# Design review: a minibinder against an RlpA-like protein from Lentinus brumalis

The target was an RlpA-like double-psi beta-barrel domain-containing protein from the fungus Lentinus brumalis.

Target sequence: MRCYTLFFAVISAATFGCAQTISGGDATFHSSGLGSCGKSYSDADFVVAVDHATMSKYAGTITDPMRNPLCGRQMVITSPDNKVITVTVEDTCVTCSVGSVDLTRGAFQALAPLSVGIIHGISWTLV

Starting binder, a 64-residue helical design: GSSYDYYKYFIKFFNKYKKYLPPEAARQLENQAKKLLKKGGSEDAFYFLLQMVKYYYKYYKKKR

Predicted structure:
């Protein structure tokens, strides 16, 4: 939980509603289609597929992927060179390591050219 | 078990249901299973793909 960073930097009650920041992961890109949340999306949509372990954590005992609490939520992603995008969670990445994400081509291109392939050292926060 | 054992179980189950899924979704699930096999994916990851087949079938069969 990243609340401690805000606590040390700011001594105020405003830190109580802290968003958890996940760091150290990779961002890749994928072709669009029907997502695990039950919604189809295009390559131009700003959509993220979140690693399976994180999706499973939020699902708890919910077995229906389309009822996952992360579905439809926004995620703010920061690249190691401090570019920032906001994406919507609509899918699950079964091959991603914990903290890694798989972006639509359009979302990835806002952070780096597709020729980069993989962005190492991203961070993200759920909104 | 091994990733190949998990993959074999998945593909046997998947092949029973794939004709009821949207063609693009079926292709995506099969490709994800092949990628998992190649990476040595865990039982949990393959189980998630089985759940995807189950729920895509449930939702798309009801919608038709």
């Amino acid at each position: 939980m990243r609340c401690y960073t805000l606590f040390f930097a700011v001594i105020s009650a405003a830190t109580f509603g802290c968003a958890q920041t996940i760091s150290g992961g990779d961002a890749t890109f994928h072709s669009s289609g029907l997502g695990s949340c039950g919604k189809s999306y295009s390559d131009a949509d700003f959509v993220v597929a979140v690693d399976h372990a994180t999706m499973s954590k939020y699902a708890g005992t919910i077995t229906d992927p389309m009822r996952n609490p992360l579905c439809g939520r926004q995620m703010v992603i920061t690249s190691p060179d401090n570019k920032v995008i906001t994406v919507t969670v609509e899918d699950t990445c079964v091959t991603c390591s914990v903290g890694s994400v798989d972006l639509t081509r359009g979302a990835f291109q806002a952070l780096a050219p597709l020729s980069v392939g993989i962005i190492h050292g991203i961070s993200w926060t759920l909104v | 078990g091994s990733s190949y054992d998990y993959y074999k179980y998945f593909i046997k189950f998947f092949n029973k249901y794939k004709k009821y899924l949207p063609p693009e979704a079926a292709r995506q699930l099969e490709n994800q299973a092949k990628k998992l096999l190649k990476k040595g994916g865990s039982e949990d990851a393959f189980y998630f793909l089985l759940q995807m087949v189950k729920y895509y079938y449930k939702y798309y069969k009801k919608k038709r």

The site consisted mostly of target loops: His30 to Ser36, Gly38, Tyr41, Thr63, Asp64, Val94 and Thr95. Target helices supplied His52, Pro65 and Met66, while Asp91 and Thr92 lay in a strand. The binder faced this surface with helices 2 and 3.

Every structure and binding effect described here was computed, not measured. Each mutant was made from and compared with the baseline, the best design up to that point.

## 1. Gln28Asn/Gln32Val/Met52Thr

According to the model, Gln28Asn/Gln32Val/Met52Thr likely diminished binding greatly. On binder helix 2, Gln28 had hydrogen-bonded to the backbone of target Leu34, and Gln32 had rested against target Val94. On helix 3, Met52 had contacted target Ser36 and Pro65. The mutant could not be placed reliably, so its contacts were unknown.

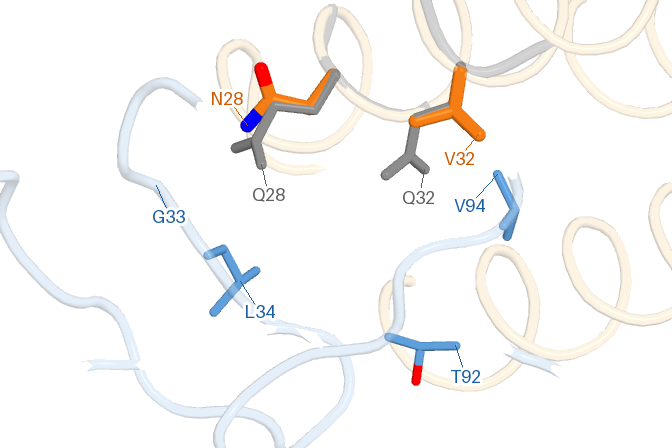
Gln32Val and Gln28Asn overlaid on the earlier pose, with old side chains gray, new ones orange, and target Gly33, Leu34, Thr92 and Val94 blue. Here and below, any dashes link polar atoms that lie close in one sampled model; the description keeps to bonds found in a majority of the models.

## 2. Asp44Glu/Phe48Ile/Tyr59Ala

The predicted consequence of Asp44Glu/Phe48Ile/Tyr59Ala for complex formation was a large loss. On binder helix 3, Asp44 had only grazed target His52, but Phe48 had nestled among target His52, Pro65, Thr92 and Val94, and Tyr59 had hydrogen-bonded to target Asp64. No dependable pose emerged, plausibly because two interface rings were removed together.

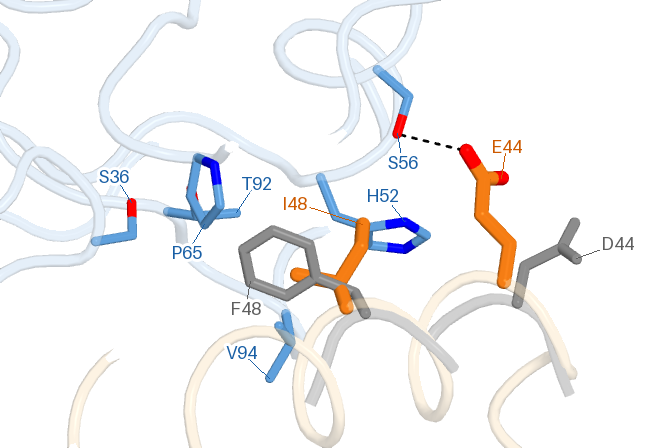
Phe48Ile and Asp44Glu beside target His52, Pro65, Thr92 and Val94.

## 3. Glu24Ala/Gln28Arg/Tyr60Phe

Swapped into the baseline, Glu24Ala/Gln28Arg/Tyr60Phe boosted predicted binding. Binder Arg28 kept glutamine's hydrogen bond to the target Leu34 backbone, added bonds to the target's Ser31 backbone and Tyr41, and formed a salt bridge with target Asp91. Arginine's long, positively charged side chain suits such a cluster of acceptors around a carboxylate.

On helix 3, Phe60 retained tyrosine's contact with target Leu34 and also reached target Gly38 and Met66. Ala24 gave up glutamate's faint contact with target Ser32. Arg28 offered the clearest explanation, though no substitution was tested alone. All three were carried forward.

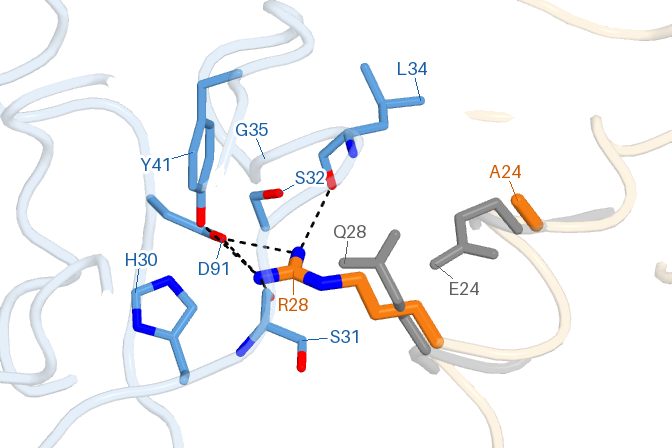
Gln28Arg and Glu24Ala near target Ser31, Ser32, Leu34, Tyr41 and Asp91.

## 4. Leu36Ala/Ala45Val/Phe48Met

The model indicated that Leu36Ala/Ala45Val/Phe48Met likely weakened binding sharply. Binder Met48 kept target His52 and Val94 but lost the ring's contacts with Pro65 and Thr92. Val45 settled against target Val94, which Ala36 no longer reached. Binder Arg28 also lost its hydrogen bonds to target Leu34 and Tyr41, and new packing along the target's His30 to Leu34 stretch apparently did not compensate.

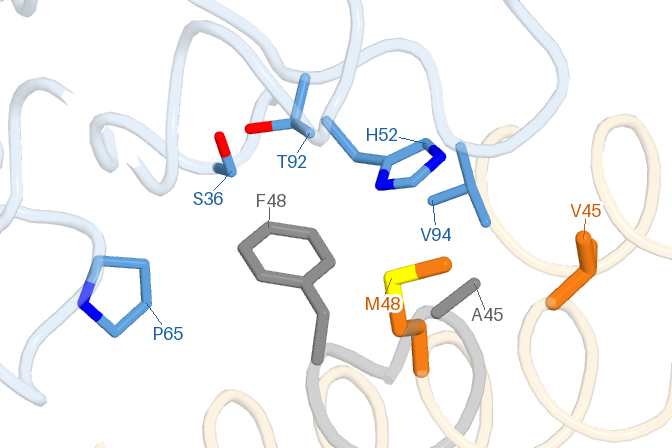
Phe48Met and Ala45Val with target His52, Pro65, Thr92 and Val94.

## 5. Leu36Ala/Phe48Leu/Tyr56Arg

For Leu36Ala/Phe48Leu/Tyr56Arg, the computed result was a large loss of binding. On binder helix 3, Arg56 preserved tyrosine's hydrogen bonds to the backbone of target Leu34 and Gly35, but not its packing against Met66. Leu48 retained only target Thr92, and Ala36 merely brushed target Thr95. The pose shifted, and binder Phe60 left target Gly38 and Met66, suggesting that those hydrogen bonds could not hold the arrangement without the surrounding packing.

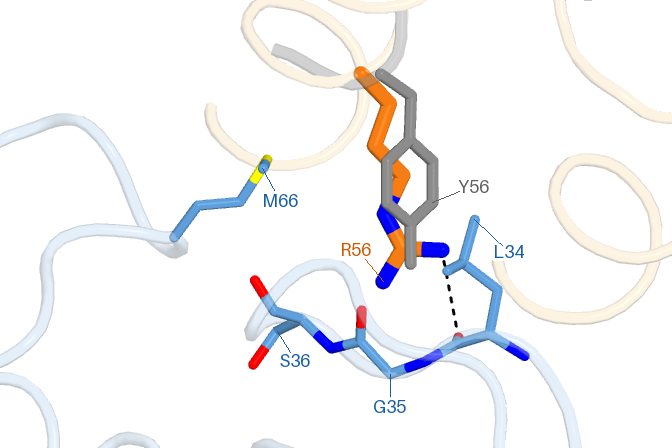
Tyr56Arg beside target Leu34, Gly35, Ser36 and Met66.

## 6. Ala25Tyr/Leu36Val/Tyr59Met

Introduced into the baseline, Ala25Tyr/Leu36Val/Tyr59Met severely impaired modelled binding. Binder Tyr25 added a hydrogen bond to the target Leu34 backbone, and Val36 met target Val94 more fully. Met59, however, traded tyrosine's bond to target Asp64 and contact with Met66 for packing against Leu34. Binder Arg28 and Tyr55 lost their bonds to target Tyr41 and Thr63, respectively. These polar losses may have outweighed the gains.

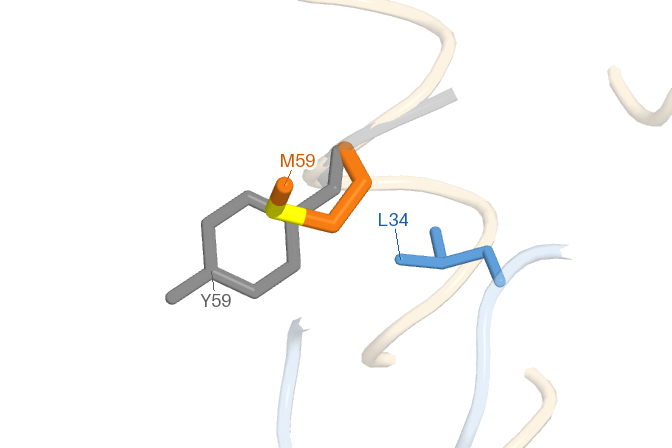
Tyr59Met near target Leu34, with the old binder overlaid on the new pose.

## 7. Lys12Asn

From what the model showed, Lys12Asn likely had no appreciable effect on binding. Neither side chain at this helix 1 position made lasting contact with the target. Binder Arg28 picked up packing against target Ser32 and Gly33 without evident benefit, and the substitution was not retained.

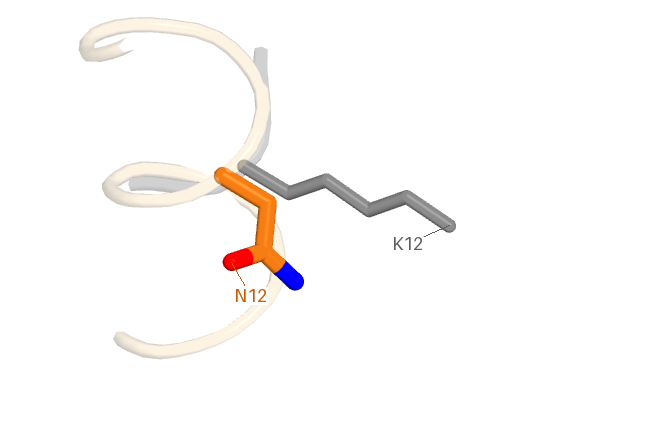
Lys12Asn, with no target residue close enough to draw.

## 8. Ala45Leu

The expected effect of Ala45Leu on complex formation was a loss. On binder helix 3, alanine had lightly touched target His52 and Val94. Leucine lay against that histidine, while binder Arg28 lost its hydrogen bond to target Tyr41. The extra bulk may have altered how the binder sat, buying a local contact at a cost elsewhere.

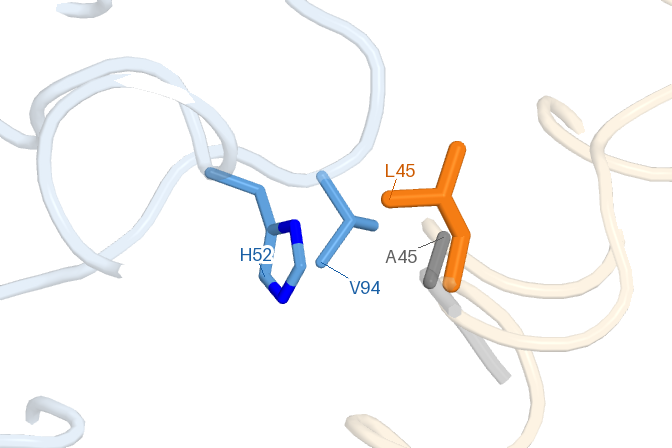
Ala45Leu beside target His52 and Val94.

## 9. Lys35Glu/Tyr56Trp/Tyr59Lys

Placed in the baseline, Lys35Glu/Tyr56Trp/Tyr59Lys greatly reduced predicted binding. Binder Trp56 covered target Leu34, Gly35, Gly38 and Met66, but lacked tyrosine's hydroxyl and made neither of its backbone hydrogen bonds. Lys59 stayed against target Met66 without bonding to Asp64, despite the complementary charge. Glu35, like the lysine before it, only skimmed target Thr95. Binder Arg28 and Lys39 also lost bonds to target Tyr41 and Thr95, respectively.

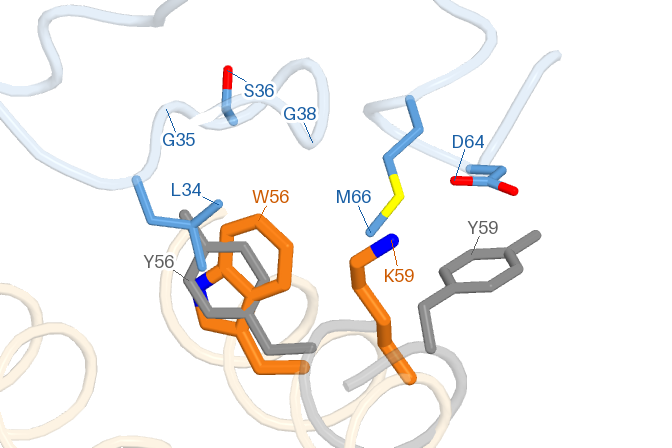
Tyr56Trp and Tyr59Lys with target Leu34, Gly35, Gly38, Asp64 and Met66.

## 10. Lys39Arg/Phe48Tyr/Tyr55His

By the model's account, Lys39Arg/Phe48Tyr/Tyr55His likely diminished binding substantially. Binder Arg39 reproduced lysine's contacts with target Thr95. Tyr48 exchanged target His52 for target Met55 and gained a hydrogen bond to Thr92. The smaller binder His55 lost tyrosine's bond and packing with target Thr63, and binder Phe60 left target Gly38 and Met66. Either the shorter reach at 55 or a hydroxyl in the largely nonpolar setting of 48 could have contributed.

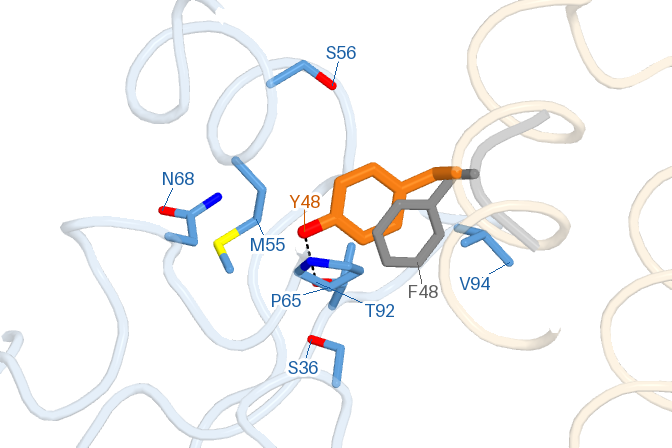
Phe48Tyr among target Met55, Pro65, Thr92 and Val94.

## 11. Arg28Tyr/Tyr56Ala/Tyr59Val

Arg28Tyr/Tyr56Ala/Tyr59Val brought a large predicted loss in complex formation. Binder Tyr28 lay along target Leu34 to Ser36 and hydrogen-bonded to Asp91, but lacked arginine's salt bridge and wider network. Ala56 and Val59 made no persistent target contact, probably being too short to span the gap the tyrosines had filled. New hydrogen bonds from binder Gln32 and Tyr55 were apparently insufficient.

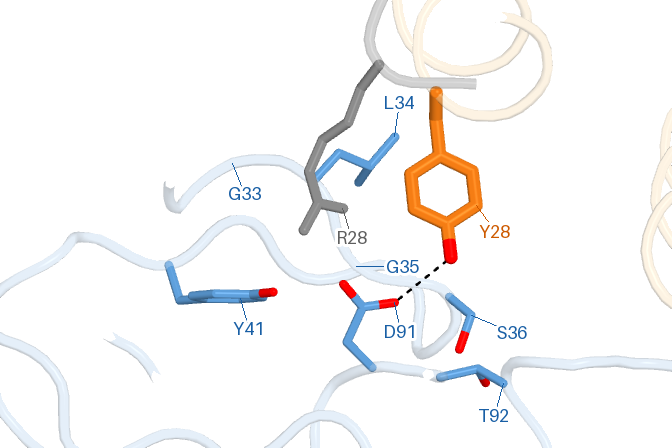
Arg28Tyr near target Leu34, Gly35, Ser36, Tyr41 and Asp91.

## 12. Asp44His/Tyr59Asp/Phe60Met

Swapped into the baseline, Asp44His/Tyr59Asp/Phe60Met strongly impaired computed binding. No trustworthy pose was available to show new contacts. Binder Asp44 had been marginal to the interface, whereas Tyr59 and Phe60 had both leaned on target Met66. Asp59 may also have been repelled by target Asp64, tyrosine's former hydrogen-bond partner.

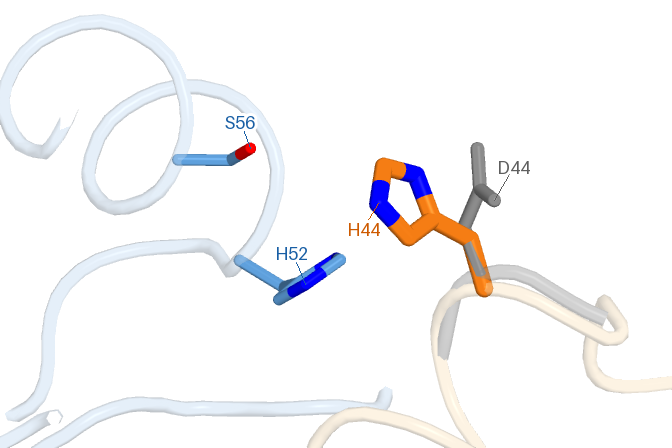
Asp44His overlaid on the earlier pose, beside target His52 and Ser56.

## 13. Met52Val

According to the model, Met52Val likely enhanced binding. On binder helix 3, methionine had packed against target Ser36 and Pro65, which valine only grazed, while binder Arg28 gained contact with target Gly33. Reduced local contact did not itself explain the gain; a compact nonpolar side chain may have let its neighbours settle better. The similarly sized but polar threonine in mutant 1 had come with other substitutions, preventing a direct comparison. Val52 joined the baseline.

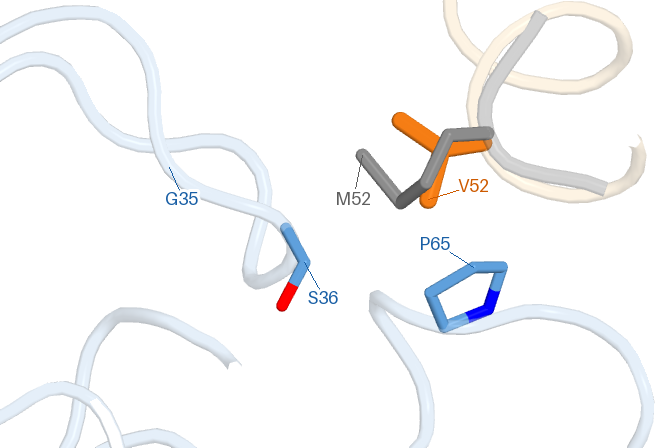
Met52Val beside target Gly35, Ser36 and Pro65.

## 14. Ala26Gln

The modelled consequence of Ala26Gln was a large loss of binding. Neither residue at this helix 2 position steadily touched the target. Even so, binder Arg28 lost its bond to target Ser31 and contact with Gly33, and binder Tyr59 lost its bond to target Asp64. The contacts did not reveal why, though glutamine may have disturbed the binder's own helix packing.

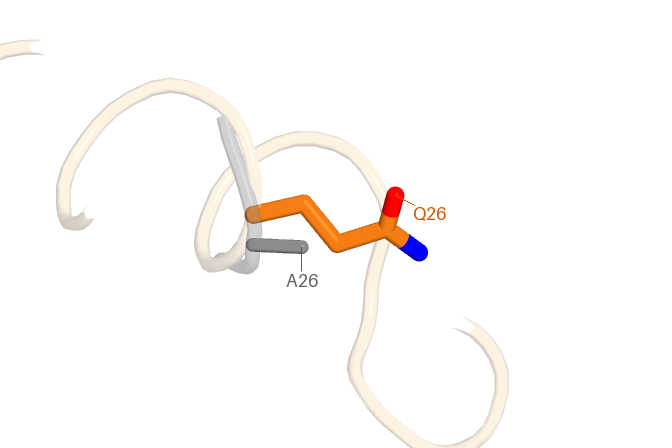
Ala26Gln, with no target residue near enough to show.

## 15. Gly1Ser/Pro23Glu/Tyr56Leu

Added to the baseline, Gly1Ser/Pro23Glu/Tyr56Leu sharply lowered predicted binding. Binder positions 1 and 23 had no stable target contact before or after. Leu56 kept tyrosine's packing against target Leu34 and Met66, but its side chain could not hydrogen-bond to the loop backbone. Binder Tyr59 lost its bond to target Asp64, and Phe60 parted from target Gly38 and Met66, suggesting that Tyr56 had helped position its neighbours.

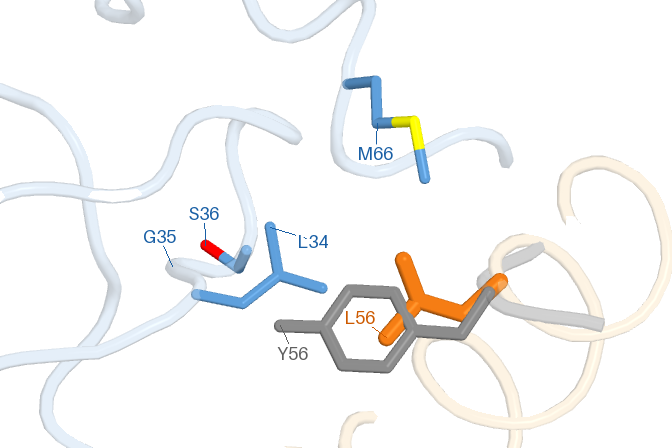
Tyr56Leu with target Leu34, Gly35, Ser36 and Met66.

## 16. Lys35Arg/Ala45Ile/Tyr56Ile

The model suggested that Lys35Arg/Ala45Ile/Tyr56Ile likely weakened binding greatly. The mutant's placement was too uncertain to assign contacts. Binder Lys35 had only brushed target Thr95, so added bulk at 45 and the loss of Tyr56's hydrogen bonds were the more plausible causes.

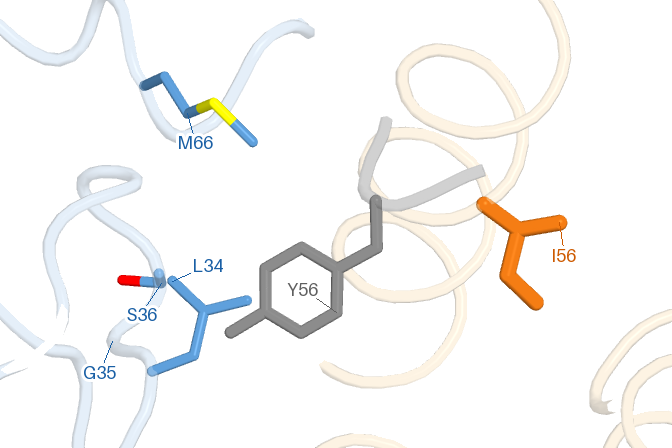
Tyr56Ile overlaid on the earlier pose, near target Leu34, Gly35, Ser36 and Met66.

## What this target wants from a binder

The best design was mutant 13, which carried Glu24Ala/Gln28Arg/Met52Val/Tyr60Phe. It was predicted to bind better than the start, with a confidently modelled interface.

Final sequence: GSSYDYYKYFIKFFNKYKKYLPPAAARRLENQAKKLLKKGGSEDAFYFLLQVVKYYYKYFKKKR

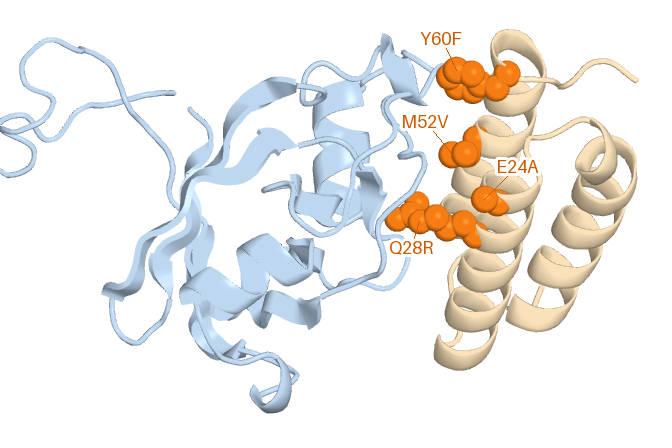
The final complex, with the target pale blue, the binder pale orange, and side chains that differ from the start as orange spheres.

On binder helix 2, the predictions favored arginine at 28, linking target Asp91, Tyr41 and the backbone of Ser31 and Leu34. Binder Ala25 rested on target Leu34, while binder Leu36 and Lys39, joined by Leu49 from helix 3, covered the target's Val94 and Thr95 patch.

On helix 3, they favored an aromatic face around a compact Val52. Phe48 fitted among target His52, Pro65, Thr92 and Val94, and Phe60 met target Leu34, Gly38 and Met66. The tyrosines combined packing with hydrogen bonds: Tyr55 to target Thr63, Tyr56 to the target Leu34 and Gly35 backbone, and Tyr59 to target Asp64. The preferences for Arg28 and these rings were inferred from contacts and combined substitutions, never from single changes.

The predictions disfavored every mutant that replaced Phe48 or one of those tyrosines, even with another aromatic residue. Single substitutions also argued against enlarging binder Ala26 or Ala45. Overall, they favored keeping those positions small and preserving the hydrogen-bond network over adding bulk for extra contact.